Client: My target is a C-type lysozyme inhibitor domain-containing protein from Snodgrassella: MKKLLLLFLFGFSFQYSFGEEFKCLLENGKTVDLKINQNTVKYAYGKPNDLELVFSMAKSKLEFYRRDADNSMLMRLPYGGVYYEFGGDNKGPFLQIKNKKGRITFKSYCAD

The starting binder is this nanobody: QLQLVESGGGLVQAGGSLRLSCTASGSTQYMGWFRQGPGKEREFVAVIRTSTGSTYYVDSVKGRFTISRDNAKNTLYLQMNSLKSEDTAVYYCAAGNRYFFFFQYWGKGTRVTVSS

Structure prediction before any mutation:
């Protein structure tokens, strides 16, 4: 009695969960660390031994867009009445904060 | 310089399907799709991390669009199902190396028209 075992190679139907990080040393000497997991994003900002701001929110709050005027890419989170924006342009990647009026009140590039 | 060439655009009825391709002359850590509708800003559609296959989609296409990649061919795909008139746009392939949102290389685009 021989049973031929048919190996079911179910094709991978799994879509990989997005697990990415924006982390850099900014030119102002602070570290920004944005972790994007399956359901949440976590933001941390400050010096390695003295964090100034930490927050989390639903990943669905994360927005992406590109501005054609300066060829920049922006990813943004609304928190605390402002927008935390993670981007890159011809000078490189950066963190910036934009108020509800659309004014940039903070910007620092990654120091690389 | 990295070259990106899109193909597969065309005219399709609402509710239909279309598969876009993007052939790359080399490999990068991230590849993605953007689109620009008539009179609109270019918007993010989807991104894939080439080493892991991890993906991210804009909410308006989740469940309808699937980004994938053939690593051996350096070819990026966008499977678009349940198409709507609002999906009418020029679709752009993009590629980059450092962050999933920072793309330095862009294709010329391929037009998708969804008619009702």
């Amino acid at each position: 009695m021989k049973k031929l075992l048919l190996l079911f190679l179910f094709g991978f139907s799994f879509q990989y969960s997005f697990g990415e990080e924006f982390k850099c040393l900014l030119e102002n000497g602070k570290t920004v660390d944005l972790k994007i997991n399956q359901n949440t994003v976590k933001y941390a900002y400050g010096k390695p031994n003295d964090l100034e701001l930490v927050f989390s929110m639903a990943k669905s709050k994360l927005e992406f867009y590109r501005r054609d005027a300066d060829n920049s890419m922006l990813m943004r989170l609304p928190y605390g009445g402002v927008y935390y924006e993670f981007g890159g342009d011809n000078k490189g990647p950066f963190l910036q904060i934009k108020n509800k009026k659309g004014r940039i009140t903070f910007k620092s590039y990654c120091a690389d | 310089q990295l070259q990106l060439v899109e193909s597969g655009g065309g005219l399709v009825q609402a509710g239909g399907s279309l598969r876009l391709s993007c052939t790359a002359s080399g490999s990068t850590q991230y590849m993605g799709w953007f689109r620009q509708g008539p009179g609109k800003e270019r918007e993010f559609v989807a991104v894939i991390r080439t080493s892991t296959g991890s993906t991210y989609y804009v909410d308006s296409v989740k469940g309808r669009f699937t980004i994938s990649r053939d690593n051996a061919k350096n070819t990026l795909y966008l499977q678009m199902n349940s198409l709507k008139s609002e999906d009418t746009a020029v679709y752009y392939c993009a590629a980059g190396n450092r962050y999933f949102f920072f793309f330095q290389y862009w294709g010329k685009g391929t037009r998708v028209t969804v008619s009702s």

How does it sit?

Consultant: The structures and binding outcomes here are all computed, with no experiment behind them. Numbering is sequential along each chain, with no antibody scheme, and residues are the binder's unless I call them the target's.

An aromatic stretch, Y99 through F102, lies across a largely hydrophobic surface that includes target F22, I36, F64, M73, M75 and P93. Y56 rests against target F18, K59 and F64. Target E20 takes a hydrogen bond from Y30 and a salt bridge from R49, while R98 pairs with target D112. Each trial is compared with the best design so far, the template.

Client: What does the first trial, S54I/T55A/Y99F, do?

Consultant: It is predicted to boost binding and becomes the template. Without its hydroxyl, residue 99 loses a hydrogen bond to the backbone of target K23, but it keeps target F22 and P93 and adds packing against K23, C24 and C110. I54 only grazes the target, and A55 has no lasting contact. Broader ring packing may explain the gain, though the mutations are not separated.

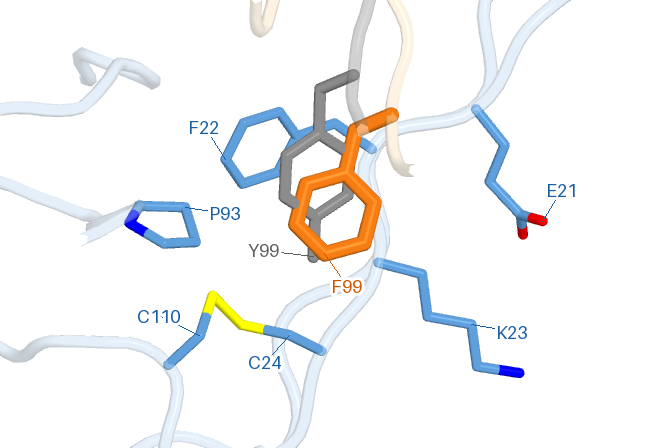
Y99F beside target F22, K23, C24, P93 and C110, with the old side chain gray, the new one orange and target residues blue. Here and below, any dashes link polar atoms that lie close in one sampled model; a bond that most other predictions lack is treated as absent in the text.

Client: What about F100P/F102L?

Consultant: That pair is predicted to diminish binding sharply. In the template, F100 lies against target E20, I36, F64 and M75 and shares a backbone hydrogen bond with target E21, while F102 covers target G88, G92 and P93. The variant cannot be placed reliably. Proline removes both the aromatic ring and the backbone NH, which could disrupt this loop.

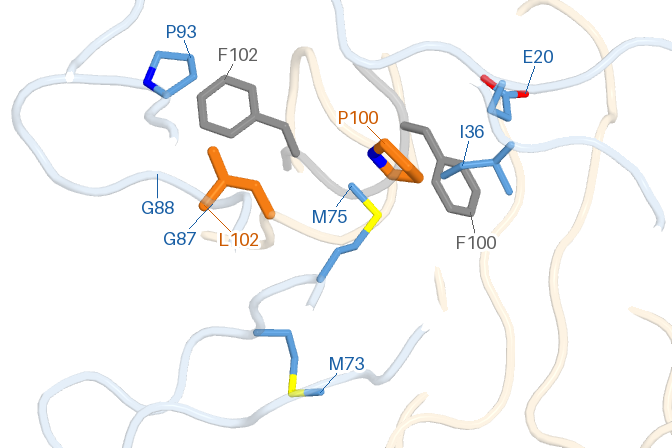
F100P/F102L with target E20, I36, M75, G88 and P93.

Client: And F100L/F102L?

Consultant: It too is predicted to diminish binding greatly, and no dependable pose emerges. Leucine keeps the backbone NH, so proline's peculiarities cannot explain both results. At least one of the two rings seems to matter.

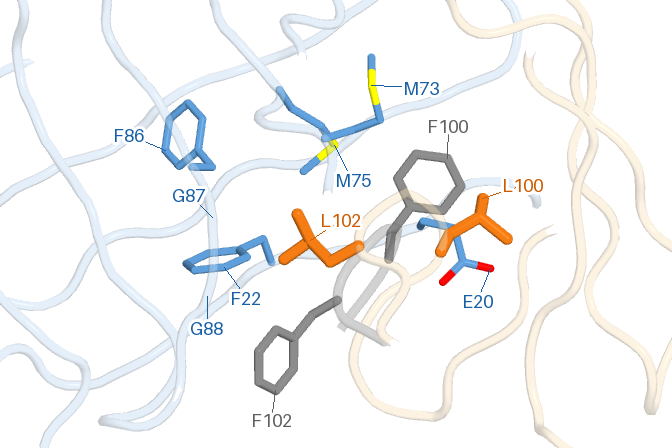
F100L/F102L with target E20, F22, M73, M75 and G88.

Client: How does R49W/R98K/F99D fare?

Consultant: Predicted binding diminishes steeply, so the template stays. The mutations replace the arginines paired with target E20 and D112 and put a carboxylate where a ring meets target F22 and P93. Burying a charge there is plausibly costly, but without a trustworthy pose I cannot apportion blame.

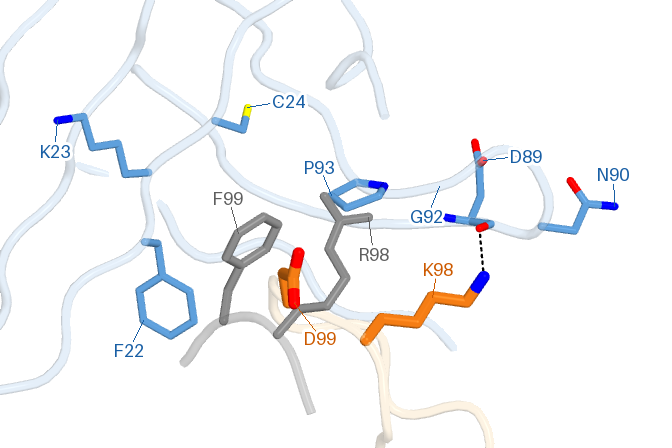
F99D and R98K near target F22, K23, C24 and P93.

Client: What happens with R49S/Y56F?

Consultant: This is predicted to boost binding greatly, and both mutations carry forward. The nanobody shifts on the target. S49 hydrogen-bonds to target E20 in place of the salt bridge, and S51 and T52 join it. Where Y56 touches target E20, F56 settles among target I36, K59, L62 and F64. Plausibly the smaller serine lets neighbouring hydroxyls reach the carboxylate while phenylalanine suits a mostly nonpolar pocket, but the credit belongs to the pair.

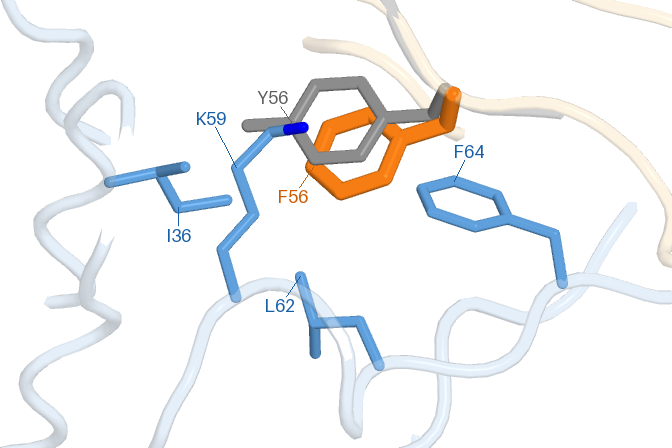
Y56F among target I36, K59, L62 and F64, with the old binder laid onto the new pose.

Client: What does F56V do from there?

Consultant: It is predicted to diminish binding. Valine still reaches target K59, L62 and F64 but misses target I36, and S51 loses its bond to target E20. The pocket appears to need size as well as hydrophobicity.

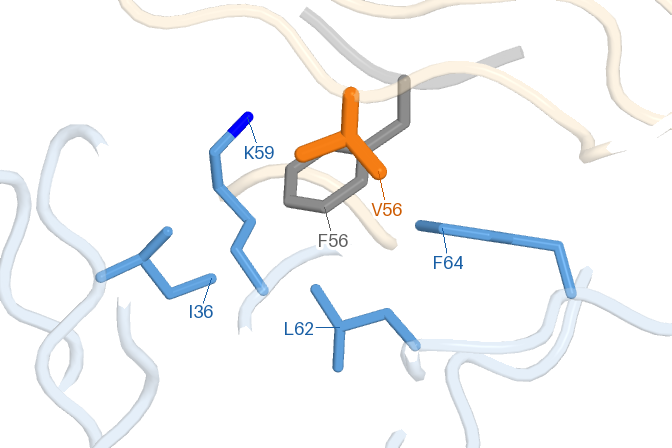
F56V with target I36, K59, L62 and F64.

Client: And the reversion I54S?

Consultant: On its own it is predicted to diminish binding greatly. In the template's pose, I54 nestles against target G19, I36, N37, Q38 and K59. Serine merely brushes target F18, G19 and E20, the binder moves, and S51 lets go of target E20. A side chain that was peripheral on arrival now seems to anchor the pose.

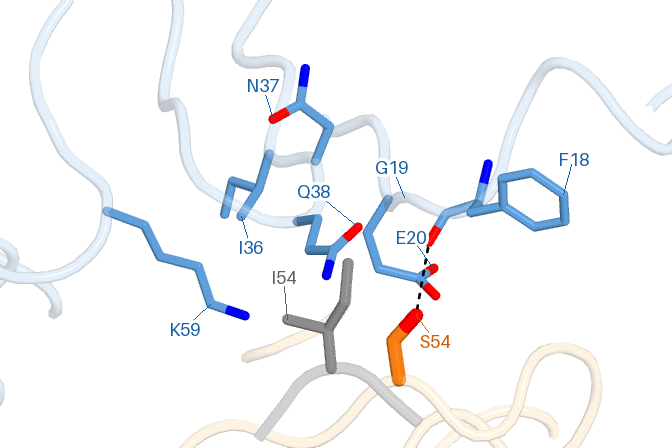
I54S with target F18, G19, I36, N37, Q38 and K59.

Client: How about F56Y/F101M?

Consultant: Binding is predicted to diminish markedly. The pose changes, and Y56 sits against target E20, outside the pocket. M101 keeps target M75 but trades the ring's contacts with target F22, F86 and G87 for F64 and M73. The pocket may accommodate a hydroxyl poorly, although the methionine could also be responsible.

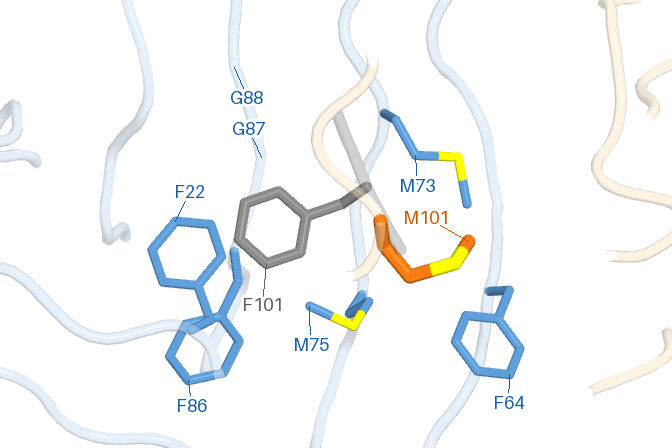
F101M among target F22, F64, M73, M75, F86 and G87.

Client: What is the result for I54N?

Consultant: It is predicted to diminish binding by a wide margin. Asparagine gains a hydrogen bond to target E20 but abandons isoleucine's site around target I36 and K59, and Y30 and S49 stop packing against target E20. Since asparagine is fairly close to isoleucine in size, nonpolar character probably matters here.

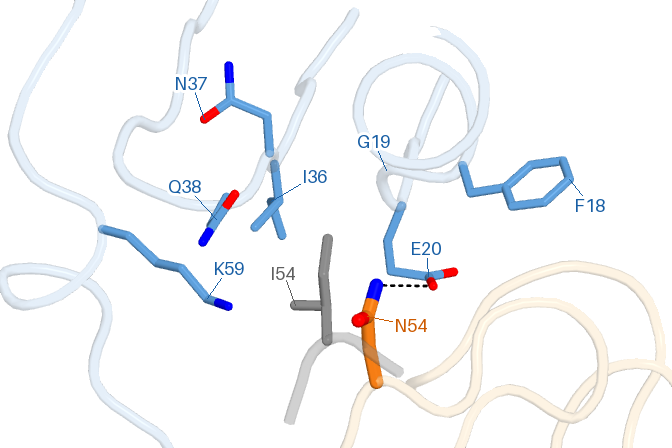
I54N with target E20, I36, N37, Q38 and K59.

Client: And Y30D/S49M/G53R?

Consultant: Together they are predicted to diminish binding severely. Positions 30 and 49 both lose their hydrogen bonds to target E20, though M49 still touches it. Neither D30 nor R53 finds a stable partner, and the binder shifts. Taking donors away from a carboxylate while adding a negative charge nearby is a likely cause.

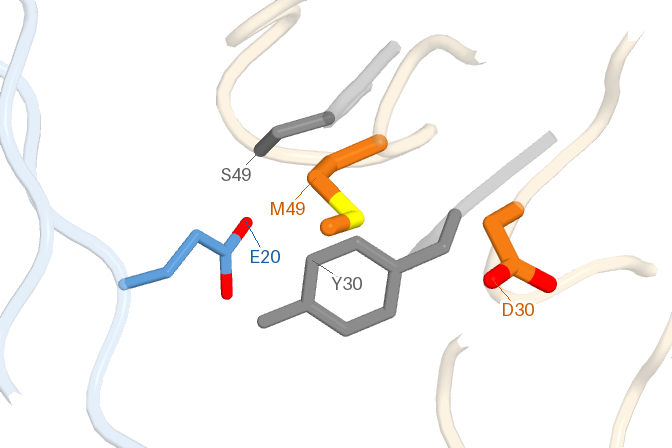
S49M and Y30D around target E20.

Client: What comes of I54S/F56Y/F99Y?

Consultant: Restoring those starting residues is predicted to diminish binding greatly. The template's F99 is tucked against target E20, E21, F22, L34, I36 and M75. In the altered pose, Y99 lies by target F22, C24, P93 and C110 and hydrogen-bonds to target D112. S54 hardly makes contact, and Y56 keeps only target K59. Because I54S alone is so costly, the tyrosines' share is unclear.

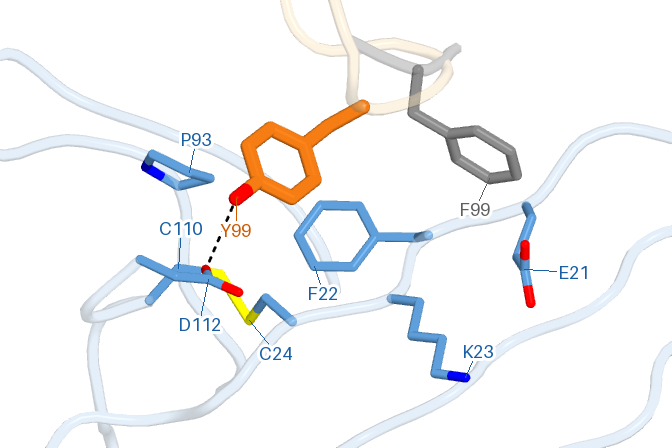
F99Y with target F22, C24, P93, C110 and D112.

Client: What about F102L by itself?

Consultant: It is predicted to boost binding and joins the template. Leucine keeps target P93 while giving up target G88 and G92, and R98 also comes off target P93. These losses do not explain the gain. The result does point to F100 as the sensitive residue in the earlier pairs, although those trials start from a different pose.

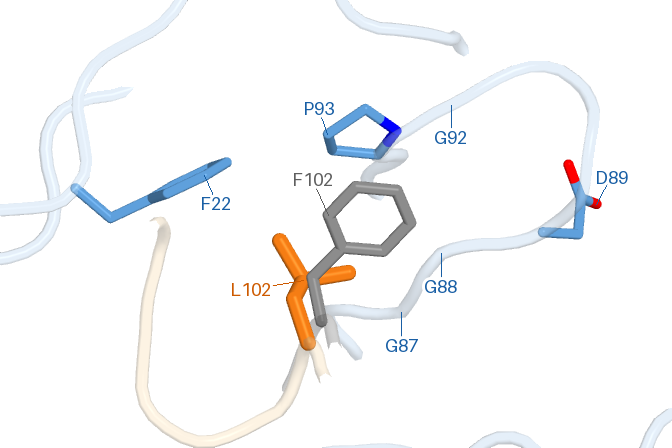
F102L near target G88, G92 and P93.

Client: How does I54S behave on this template?

Consultant: Again it is predicted to diminish binding strongly. Serine meets target F18 instead of I36, N37, Q38 and K59. As the binder moves, E41 and R42 lose their salt bridge and backbone hydrogen bond to target R66, so the effect reaches well beyond the mutated loop.

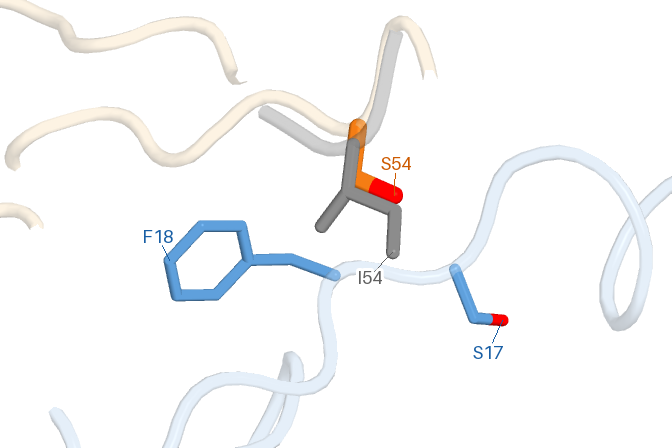
I54S beside target S17 and F18, with the old binder laid onto the new pose.

Client: And I54S/F99H?

Consultant: Predicted binding diminishes heavily. The pose shifts, and S54 leaves the isoleucine site to bond with the backbone of target F18. H99 touches only target F22 and P93, losing partners that include target L34, I36 and M75. A more polar ring may suit that patch poorly, but I54S could account for the outcome alone.

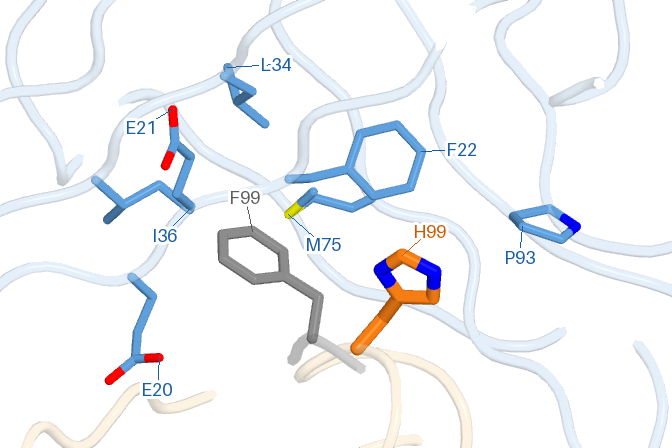
F99H with target F22, L34, I36, M75 and P93.

Client: What does Y30F/F56Y give?

Consultant: It is predicted to diminish binding drastically, with no reliable placement of the binder. One mutation removes the hydroxyl that serves target E20, and the other adds one to the ring lying against target I36, L62 and F64. Either could be at fault.

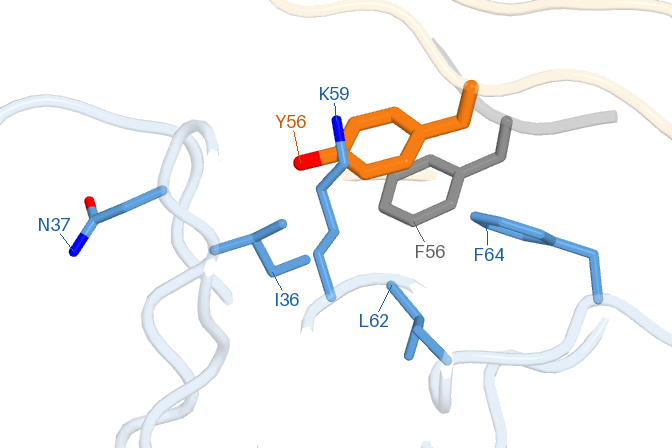
F56Y with target I36, K59, L62 and F64.

Client: How does T52S/F103L do?

Consultant: This pair is predicted to boost binding and becomes the template. S52 keeps the hydrogen bond to target E20 but sheds threonine's packing there and at target G19, along with a backbone bond to target Q38. L103 only skims target M73, which F103 rests against, while V47 gains contact with target F64. Smaller side chains may let the surfaces settle, but the contacts offer no clear explanation.

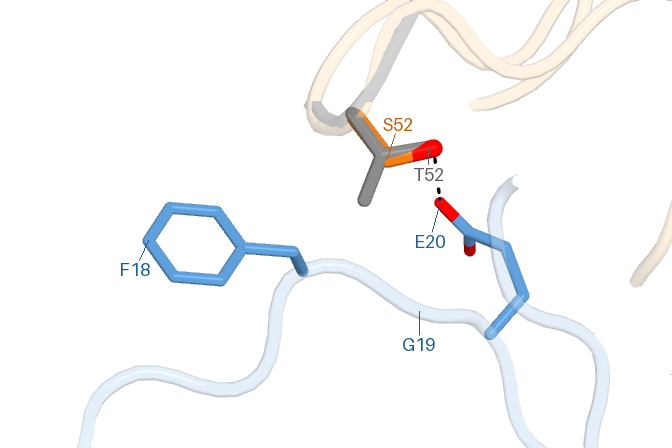
T52S beside target F18, G19 and E20.

Client: And Y30H/F56D?

Consultant: Those mutations are predicted to diminish binding greatly, and the pose is too uncertain to interpret. Aspartate would bring a charge against target I36, L62 and F64, probably unfavorable even with target K59 nearby. Histidine may also be too short to replace tyrosine's bond to target E20.

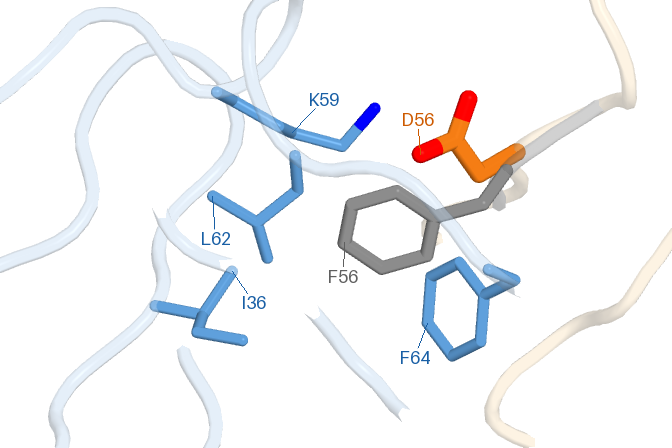
F56D with target I36, K59, L62 and F64, the variant laid onto the template's pose.

Client: Which design is best overall?

Consultant: The one carrying R49S/T52S/S54I/T55A/Y56F/Y99F/F102L/F103L. Its interface is confidently modelled, and together these mutations are predicted to boost binding greatly over the start.

Its sequence is: QLQLVESGGGLVQAGGSLRLSCTASGSTQYMGWFRQGPGKEREFVAVISTSSGIAFYVDSVKGRFTISRDNAKNTLYLQMNSLKSEDTAVYYCAAGNRFFFLLQYWGKGTRVTVSS

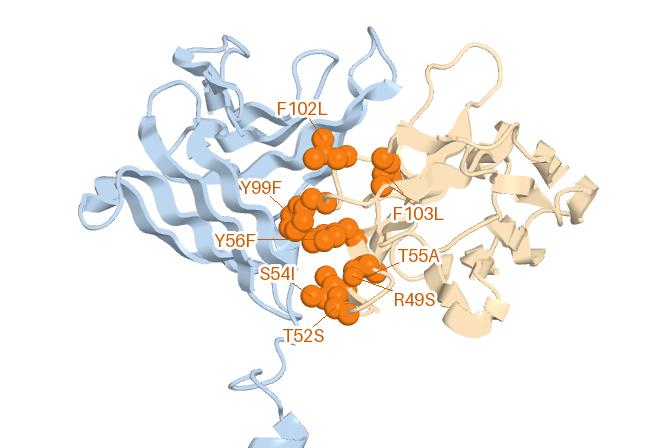
The whole final complex, with the target pale blue, the binder pale orange and side chains that differ from the start as orange spheres.

Client: So what does this target want from a binder?

Consultant: The predictions favor hydrophobic side chains around target I36 and F64, with neutral hydrogen-bond donors around target E20. Single mutations give the firmest evidence: isoleucine at 54, against target I36 through Q38 and K59, is preferred to serine or asparagine, and phenylalanine at 56 is preferred to valine.

F99, F100 and F101 cover the surface formed by target F22, I36, F64 and M75, while the hydroxyls of Y30, S49 and S52 surround target E20. Keeping those rings and donors is favored, though that evidence comes from combined mutations. At the edges, R98 pairs with target D112, F34 and F44 lie against target M73, and leucine suffices at 102 and 103.

The predictions argue against polar residues at 54 and a smaller side chain at 56. Less directly, they disfavor hydroxyls or charges at 56 and 99, removing the ring at 100, and stripping donors from target E20. A new hydrogen bond elsewhere is not expected to repay the loss of those hydrophobic anchors.